Side chains of a nanobody against a LytTR family protein

A tyrosine near the end of the chain, its broad ring carried on a helix, was the landmark of this binding site. The target was a LytTR family DNA-binding domain-containing protein from Bacilli, possibly just one domain of it, and the binder was a nanobody. All structures and binding effects here were computed, not measured, and may be mistaken.

Target sequence: MQDEIINNLKYCYDSIIKQKKYAKSLFKFSVNSTTYFIDINDILFIESSHIPHLLTLATVDSKYNFYGKISDIDKDYENLYKISRSCLVNPQNIKKIEFNKREIYLKENFVKKFSLSKSKFLKAYQP

Starting nanobody: EVQLVESGGGVVQPGGSLRLSCVASRITSRLFFMAWYRQTPGNQRDWLATIISSEVTTYADSVKGRFTVSRDNAKNTVYLQMNSLRPEDTALYYCRDIEKDYWGQGTLVTVSS

Computed backbone of the complex, before any changes:
């Protein structure tokens, strides 16, 4: 292969990978010895369960349970947004916000409450 | 630190159209809660539009029906489509990350005959 051809392909590949990697992200978690990779674009929410440190992740067609902390995920994944102490959402999947009720409506008719501390920024949605 | 970069400004005649773009300087930064503003000399920045998702957008009355904000998630880019431009739309246009309060440097739009 010619060196010029290889260099041009590498440059194009790197540019494409940067754009796709930034737009396409995987969420990683483990259950026992199994590691799961979920396309973050499919994630609706991650929330605390009634079992300490056990989280529920919902996609449009599946739910998963795994051990973790909301705060750690919020720190590690900039493309998920913490709306309360117990819940992260993917903002791309928000369909409606009802500010008076502090409710965020997600795809598949999920409704999640957001904390009062988040309501000021969500109201940047100017009237 | 993330820098926002606006582009697509220029000179256009009244009735014309322009599309502005806003991207983050770092590949890992996501543009979630974004807004467009504009500023004329000696005035405060005026809010124009906000986008939270493809289905959750809002507009200032002065631009409603003429401007459309949108996002291309694959390119992590936010757009402002400006149609039916008027001389009073002449301004420096900024995008803003609402939660993190990051601003871009602005892109100049001039509407003149």

Residues are numbered sequentially along each chain, without an antibody numbering scheme, and every change was made in the binder. Initially the binder's CDR2 loop gathered around that tyrosine, the target's Tyr125. CDR1 lay against the target's Asn79, Tyr81 and Pro91, while CDR3 reached Lys118 and Phe121. The starting nanobody served as the first working design.

The first mutant was R30K + S54P + V56L. In CDR1, Arg30 had grazed the target's Asn79; in CDR2, Ser54 had no steady partner and Val56 rested on the target's Lys95 and Tyr125. The modelled interface improved, and this became the working design. Lys30 brushed the target's Glu78, Pro54 met Gln92, and Leu56 covered Lys96, Ile97 and Tyr125. Proline may have stiffened the loop and leucine extended its reach, but their effects could not be separated.

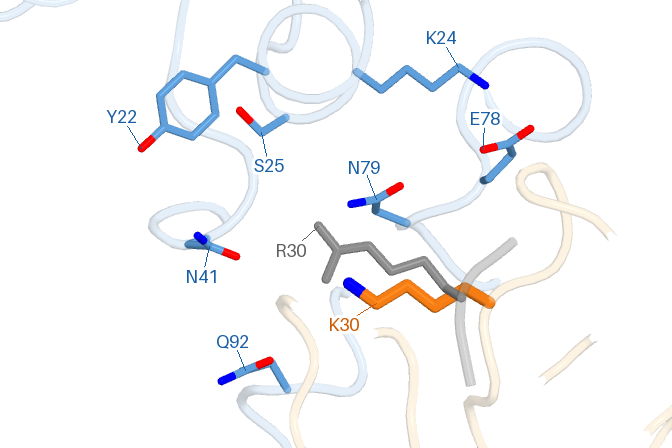
R30K near the target's Glu78 and Asn79, with the old side chain gray, the new one orange and target residues blue. Only one of the repeated predictions is pictured each time, with dashes for its possible hydrogen bonds; a bond that most other predictions lack is treated as absent in the text.

F33Y added a hydroxyl to a CDR1 ring that had sat against the target's Tyr81, Pro91 and Phe121. The mutant scored far below the working design and could not be placed reliably on the target. A polar group probably fitted badly among these rings, where it would have to shed water and might find no hydrogen-bond partner.

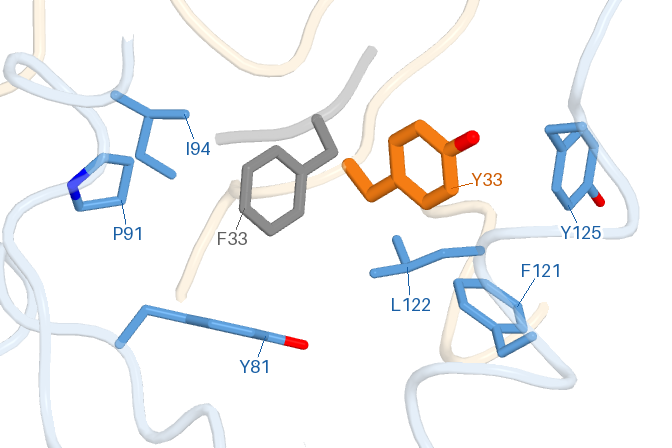
F33Y among the target's Tyr81, Pro91, Phe121 and Leu122.

In I27Y + P54Y + L56V, the outgoing CDR1 residue Ile27 had only skimmed the target's Lys24 and Glu78. Pro54 had leaned on the target's Gln92, and Leu56 on Lys96, Ile97 and Tyr125. The modelled interface deteriorated sharply, leaving no trustworthy arrangement. Either bulky tyrosine might have crowded its loop, though no single change could be blamed.

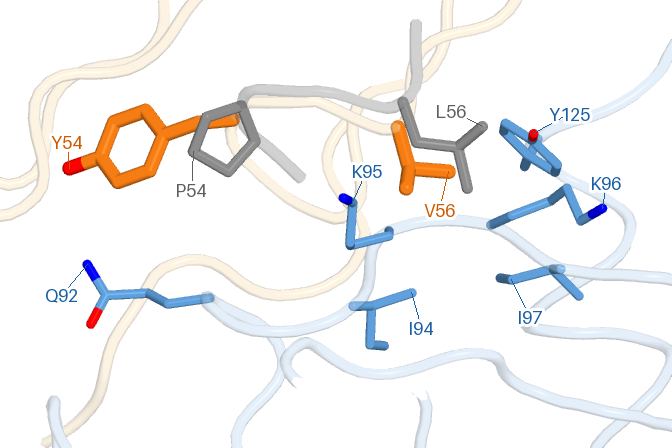
L56V and P54Y beside the target's Gln92, Lys96, Ile97 and Tyr125.

K30S + I52L + L56V removed the light touch of Lys30 on the target's Glu78 and altered two CDR2 residues: Ile52, against the target's Ile94 and Tyr125, and Leu56, against Lys96, Ile97 and Tyr125. It scored about level with the working design, which was kept. Ser30 grazed the target's Glu78 and Asn79, Leu52 turned to Leu122, and Val56 retained Lys96. The backbone of the binder's Ala74 also bonded to the target's Lys21, so gains and losses may have cancelled.

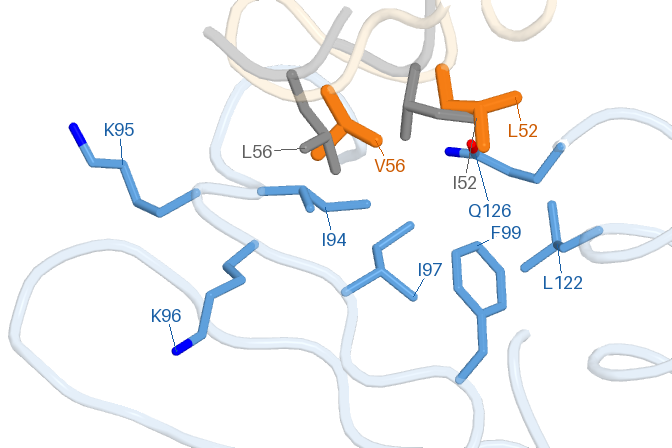
L56V and I52L with the target's Ile94, Lys96, Ile97 and Leu122.

S53Q lengthened a CDR2 serine that had nestled against the target's Ile94 and hydrogen-bonded to its backbone. This mutant fell far below the working design, and its position on the target was uncertain. A backbone partner offers little give, and glutamine probably held its polar end too far out.

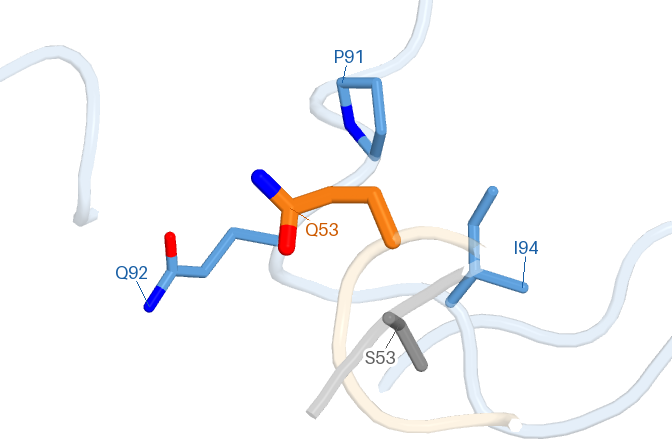
S53Q overlaid on the earlier design's pose, near the target's Pro91, Gln92 and Ile94.

L56V was then made alone, shortening the leucine that spanned the target's Lys96, Ile97 and Tyr125. The modelled interface was essentially unchanged in quality, and leucine stayed. Val56 only skimmed the target's Ile94, Lys95 and Lys96; the binder's Ile52 lost the target's Ile94, while Phe32 gained Glu78. The leucine's extra reach therefore seemed dispensable, which pointed to the tyrosines in the earlier I27Y + P54Y + L56V result.

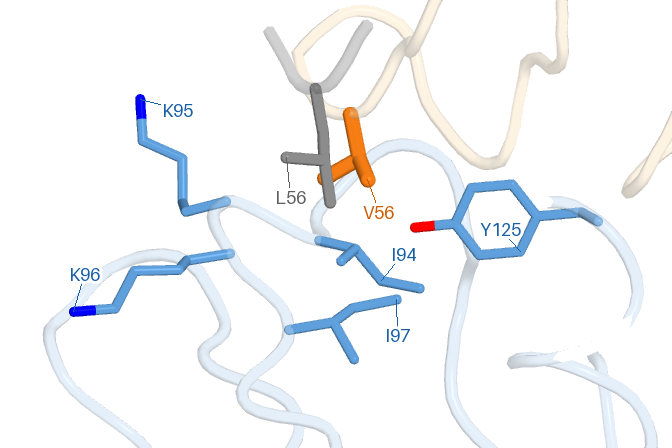
L56V alongside the target's Ile94 to Ile97 and Tyr125.

I52E + T58H + E99D involved CDR2 and CDR3. Ile52 had touched the target's Ile94 and Tyr125, and Thr58 also touched Tyr125. The binder's Glu99 had lain on the target's Tyr81 and Phe121, with a hydrogen bond to Tyr81 and a salt bridge to Lys118. The mutant scored far below the working design, with no dependable binding geometry. A charge among hydrophobic residues, a bulky histidine, or an aspartate too short for its partners could each have contributed.

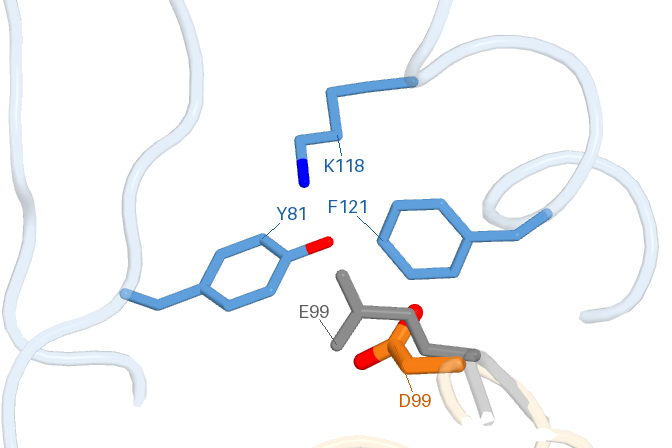
E99D overlaid on the earlier design's pose, with the target's Tyr81, Lys118 and Phe121.

S53G took away the serine side chain that hydrogen-bonded to the backbone of the target's Ile94. The modelled interface deteriorated badly, and no convincing complex emerged. Glycine has no side chain to make that bond and may also have loosened the loop. Together with glutamine, it suggested a need for a polar group of suitable length.

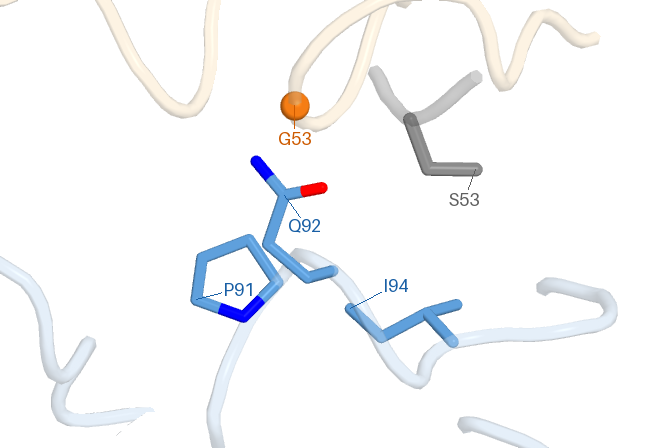
S53G next to the target's Pro91, Gln92 and Ile94.

I52V + S53N + T58S lay wholly in CDR2, where Ile52 had contacted the target's Ile94 and Tyr125, Ser53 had bonded to Ile94, and Thr58 had rested on Tyr125. Scoring above the working design, the mutant replaced it. Asn53 hydrogen-bonded to the backbones of both Pro91 and Ile94 of the target and lay against Gln92. Val52 moved onto the target's Pro91, Ser58 grazed Tyr125 and Gln126, and Leu56 traded Tyr125 for Ile94. The binder's Pro54 and Asn73 both lost the target's Gln92. A short amide bridging two backbone sites was a plausible source of the gain, though it was not tested alone.

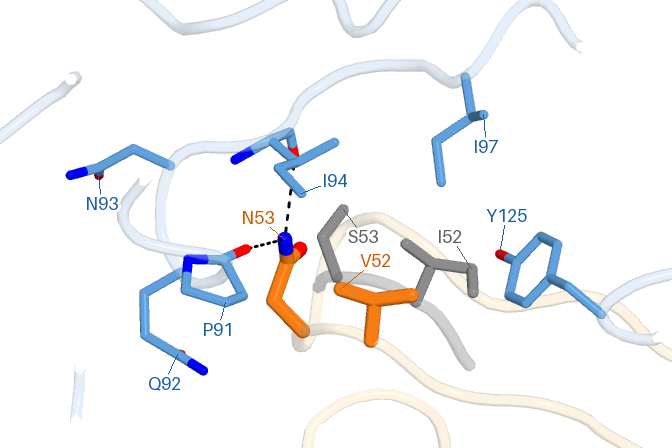
S53N and I52V facing the target's Pro91, Gln92, Ile94 and Tyr125.

K30R + V52I + N53S restored three starting residues. In the new working design, Lys30 had settled into a target loop, hydrogen-bonding to the backbones of Asp74, Tyr77 and Leu80, forming a salt bridge with Asp74 and lying along Glu78. Val52 had touched the target's Pro91, and Asn53 had made its two backbone bonds. The modelled interface deteriorated. Arg30 merely brushed the target's Glu78, Ile52 returned to Tyr125, and Ser53 kept the bond to Ile94 but not to Pro91. Arginine's broad, flat tip may not have fitted where lysine's compact amine did, but the CDR2 changes could also have mattered.

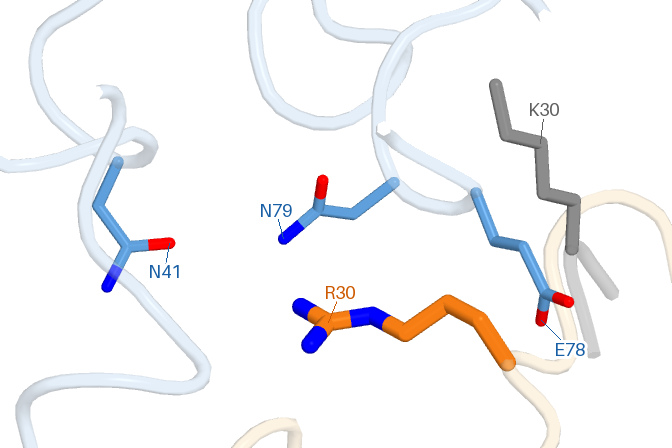
K30R near the target's Glu78 and Asn79, with the old binder laid onto the new pose.

T28S + V52I + N53S paired the same CDR2 changes with a trimmed Thr28, a CDR1 residue that had rested on the target's Glu78. It scored far below the working design. Ser28 scarcely reached the target's Glu78, Ile52 went from Pro91 to Tyr125, and Ser53 again bonded only to Ile94. Both mutants with this CDR2 pair had lost ground, supporting Val52 and Asn53 together, although the contacts did not clearly explain the larger drop here.

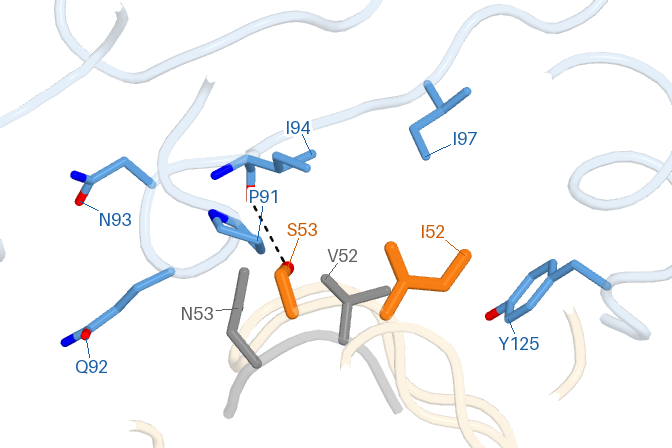
N53S and V52I with the target's Pro91, Gln92, Ile94 and Tyr125.

K30G + E55P + S58T removed the lysine held by the target's Asp74, Tyr77 and Leu80. In CDR2, Glu55 had no lasting contact and Ser58 had skimmed the target's Tyr125 and Gln126. The modelled interface deteriorated greatly, and the binder's placement became unreliable. Losing the lysine's bonds was a likely cause, though a second consecutive proline might also have distorted CDR2.

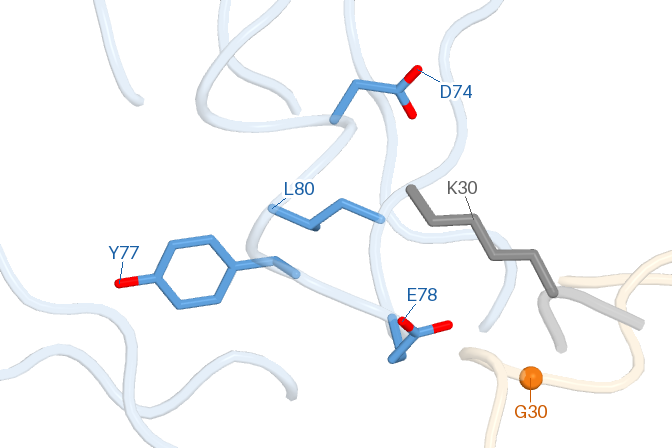
K30G overlaid on the earlier design's pose, by the target's Asp74, Tyr77, Glu78 and Leu80.

S29F put an aromatic ring at a CDR1 position that had made no steady contact with the target. The mutant scored below the working design. Phe29 only grazed the target's Glu78, so the ring found little to cover and may have disturbed its own loop.

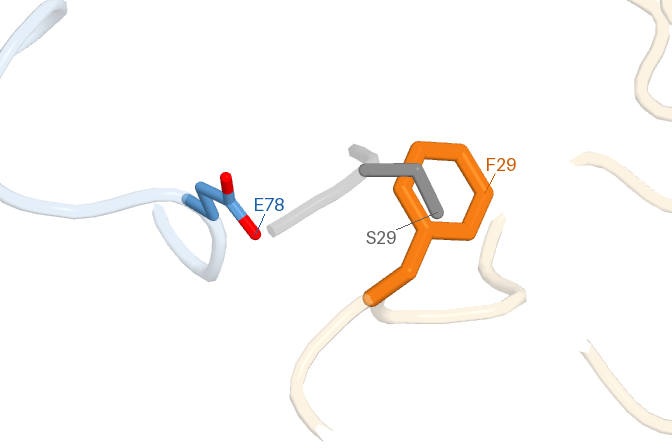
S29F beside the target's Glu78.

L31S exchanged a CDR1 leucine, likewise without a steady target partner, for a small polar residue. The modelled interface improved, and the mutant became the working design. Ser31 made no steady contact either, so contacts did not explain the gain. Serine perhaps helped the loop present its neighbours, Lys30 and Phe32.

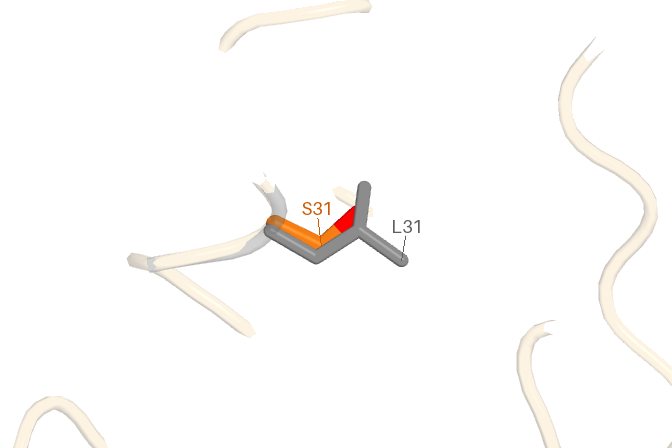
L31S, with no target residue near enough to be drawn.

K30N altered just the lysine that bonded to the target's Asp74, Tyr77 and Leu80. The result scored below the working design. Asn30 made a hydrogen bond to the backbone of the target's Glu78 in place of that network, and the binder's Phe32 lost the target's Leu80. Length and positive charge probably both counted. Serine had been tolerated here earlier, but at that stage the lysine had not yet engaged the loop.

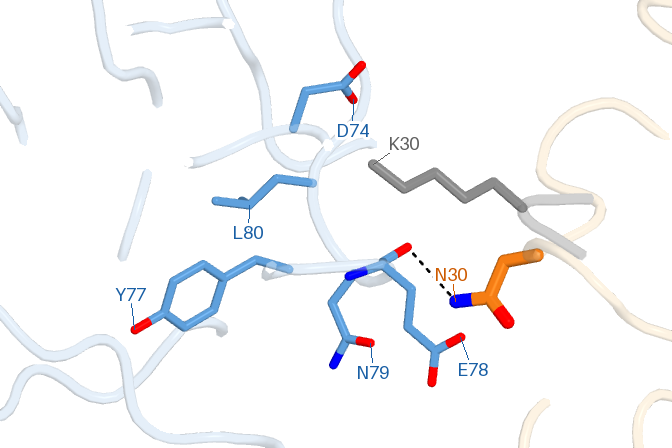
K30N at the target's Asp74, Tyr77, Glu78 and Leu80.

F32Y added a hydroxyl to the CDR1 ring lying across the target's Asn79, Leu80, Tyr81 and Pro91. The modelled interface deteriorated. Tyr32 hydrogen-bonded to the backbones of the target's Glu78 and Leu80 and still touched Tyr81 and Pro91, but no longer packed against Asn79 or Leu80. The new bonds apparently failed to repay the lost packing and the cost of taking a hydroxyl out of water.

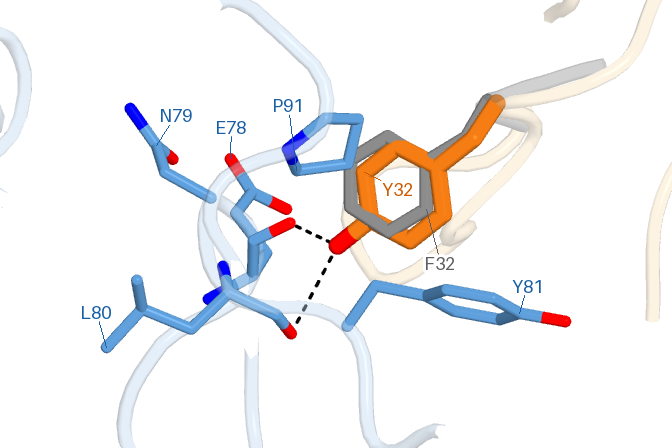
F32Y against the target's Glu78 to Tyr81 and Pro91.

F32V + F33T + L56F shrank both CDR1 rings and enlarged a CDR2 residue. Phe32 had covered the target's Asn79 to Tyr81 and Pro91; Phe33 had met Tyr81, Phe121 and Leu122; and Leu56 had met Ile94, Ile97 and Tyr125. This combination scored far below the working design and yielded no credible complex. The small replacements probably left hydrophobic surface uncovered, though crowding by Phe56 remained possible.

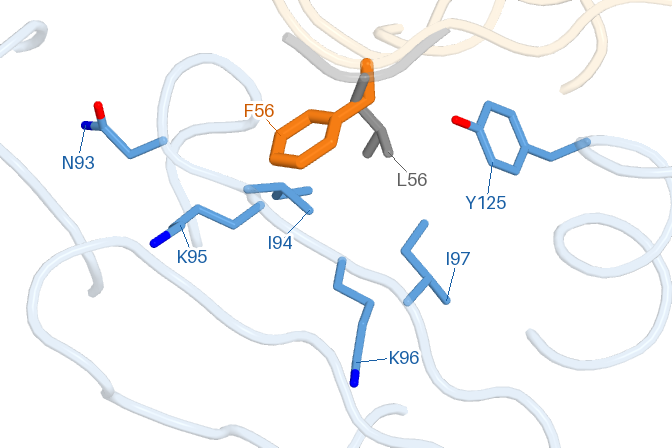
L56F overlaid on the earlier design's pose, near the target's Ile94, Ile97 and Tyr125.

In I27F + F33T + E99L, Ile27 had just brushed the target's Glu78, Phe33 had sat against Tyr81, Phe121 and Leu122, and Glu99 had bonded to Tyr81 and Lys118. The modelled interface deteriorated severely, with no well-defined placement. Leucine could make neither of the glutamate's polar bonds, and threonine offered much less surface than a ring, but individual effects were unresolved.

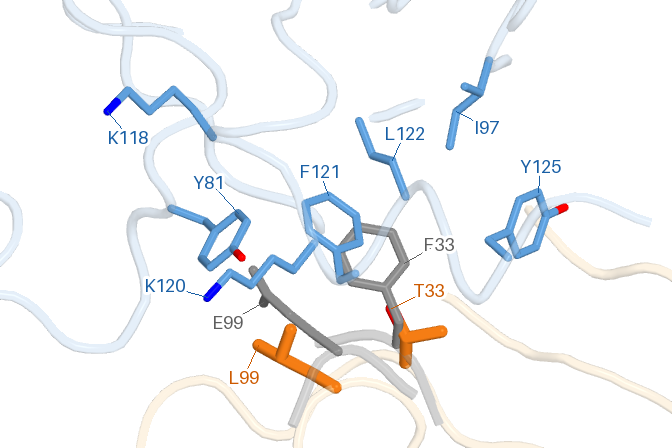
E99L and F33T with the target's Tyr81, Lys118, Phe121 and Leu122.

F32L kept a hydrophobic side chain where the ring had touched the target's Asn79, Leu80, Tyr81 and Pro91. It scored below the working design. Leu32 held only the target's Tyr81 and Pro91, and the binder's Phe33 lost Tyr81. New contacts from the binder's Thr28 and Ser29 to the target's Glu78 and Asn79 did not make up the difference. Since tyrosine had also fallen short, the site seemed to prefer a flat, wholly nonpolar ring.

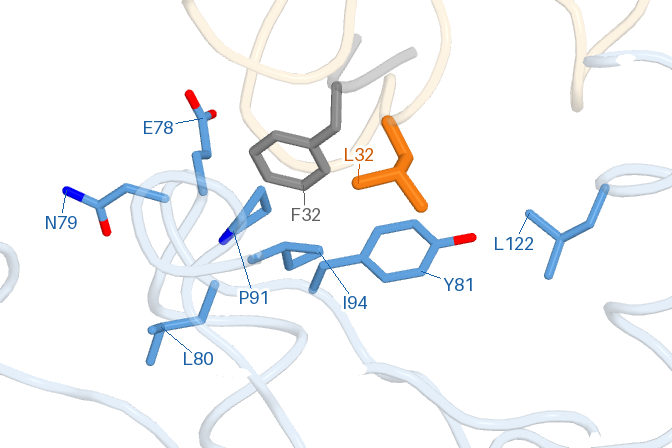
F32L among the target's Asn79, Leu80, Tyr81 and Pro91.

The best design overall carried R30K + L31S + I52V + S53N + S54P + V56L + T58S. It scored far above the starting nanobody, and its interface was predicted with confidence.

Final nanobody: EVQLVESGGGVVQPGGSLRLSCVASRITSKSFFMAWYRQTPGNQRDWLATIVNPELTSYADSVKGRFTVSRDNAKNTVYLQMNSLRPEDTALYYCRDIEKDYWGQGTLVTVSS

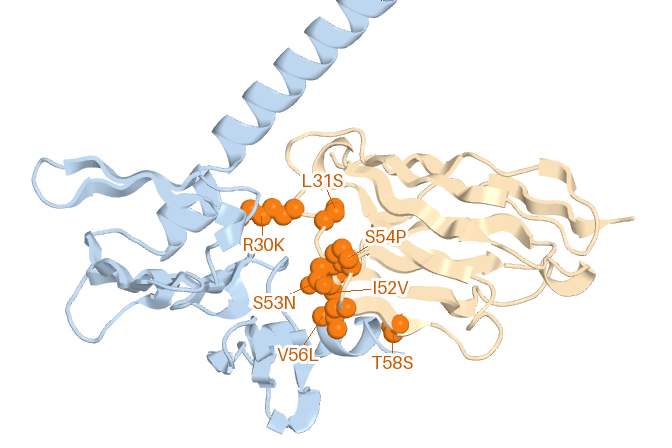
The final complex, with the target pale blue, the binder pale orange and side chains differing from the start as orange spheres.

The predictions favored a hydrophobic centre with precisely sized polar residues around it. Phenylalanines at binder positions 32 and 33 covered the target's Tyr81 and nearby Pro91, Phe121 and Leu122. The target's Tyr125 was surrounded in the final model by the binder's Thr50, Val52, Leu56 and Ile98, although valine had served about as well at 56 when tried.

Around this centre, the predictions favored lysine at binder position 30 for the target's Asp74 and neighbouring backbone, and asparagine at 53, paired with valine at 52, for the backbones of Pro91 and Ile94. Glutamate at binder position 99 linked the target's Tyr81 and Lys118, though it was only ever changed in combination. Serine was preferred to leucine at 31. The changes to avoid, by the same predictions, were a hydroxyl on either phenylalanine, smaller residues in their place, glycine or glutamine at 53, shortening the engaged lysine, and a bulky ring at 29.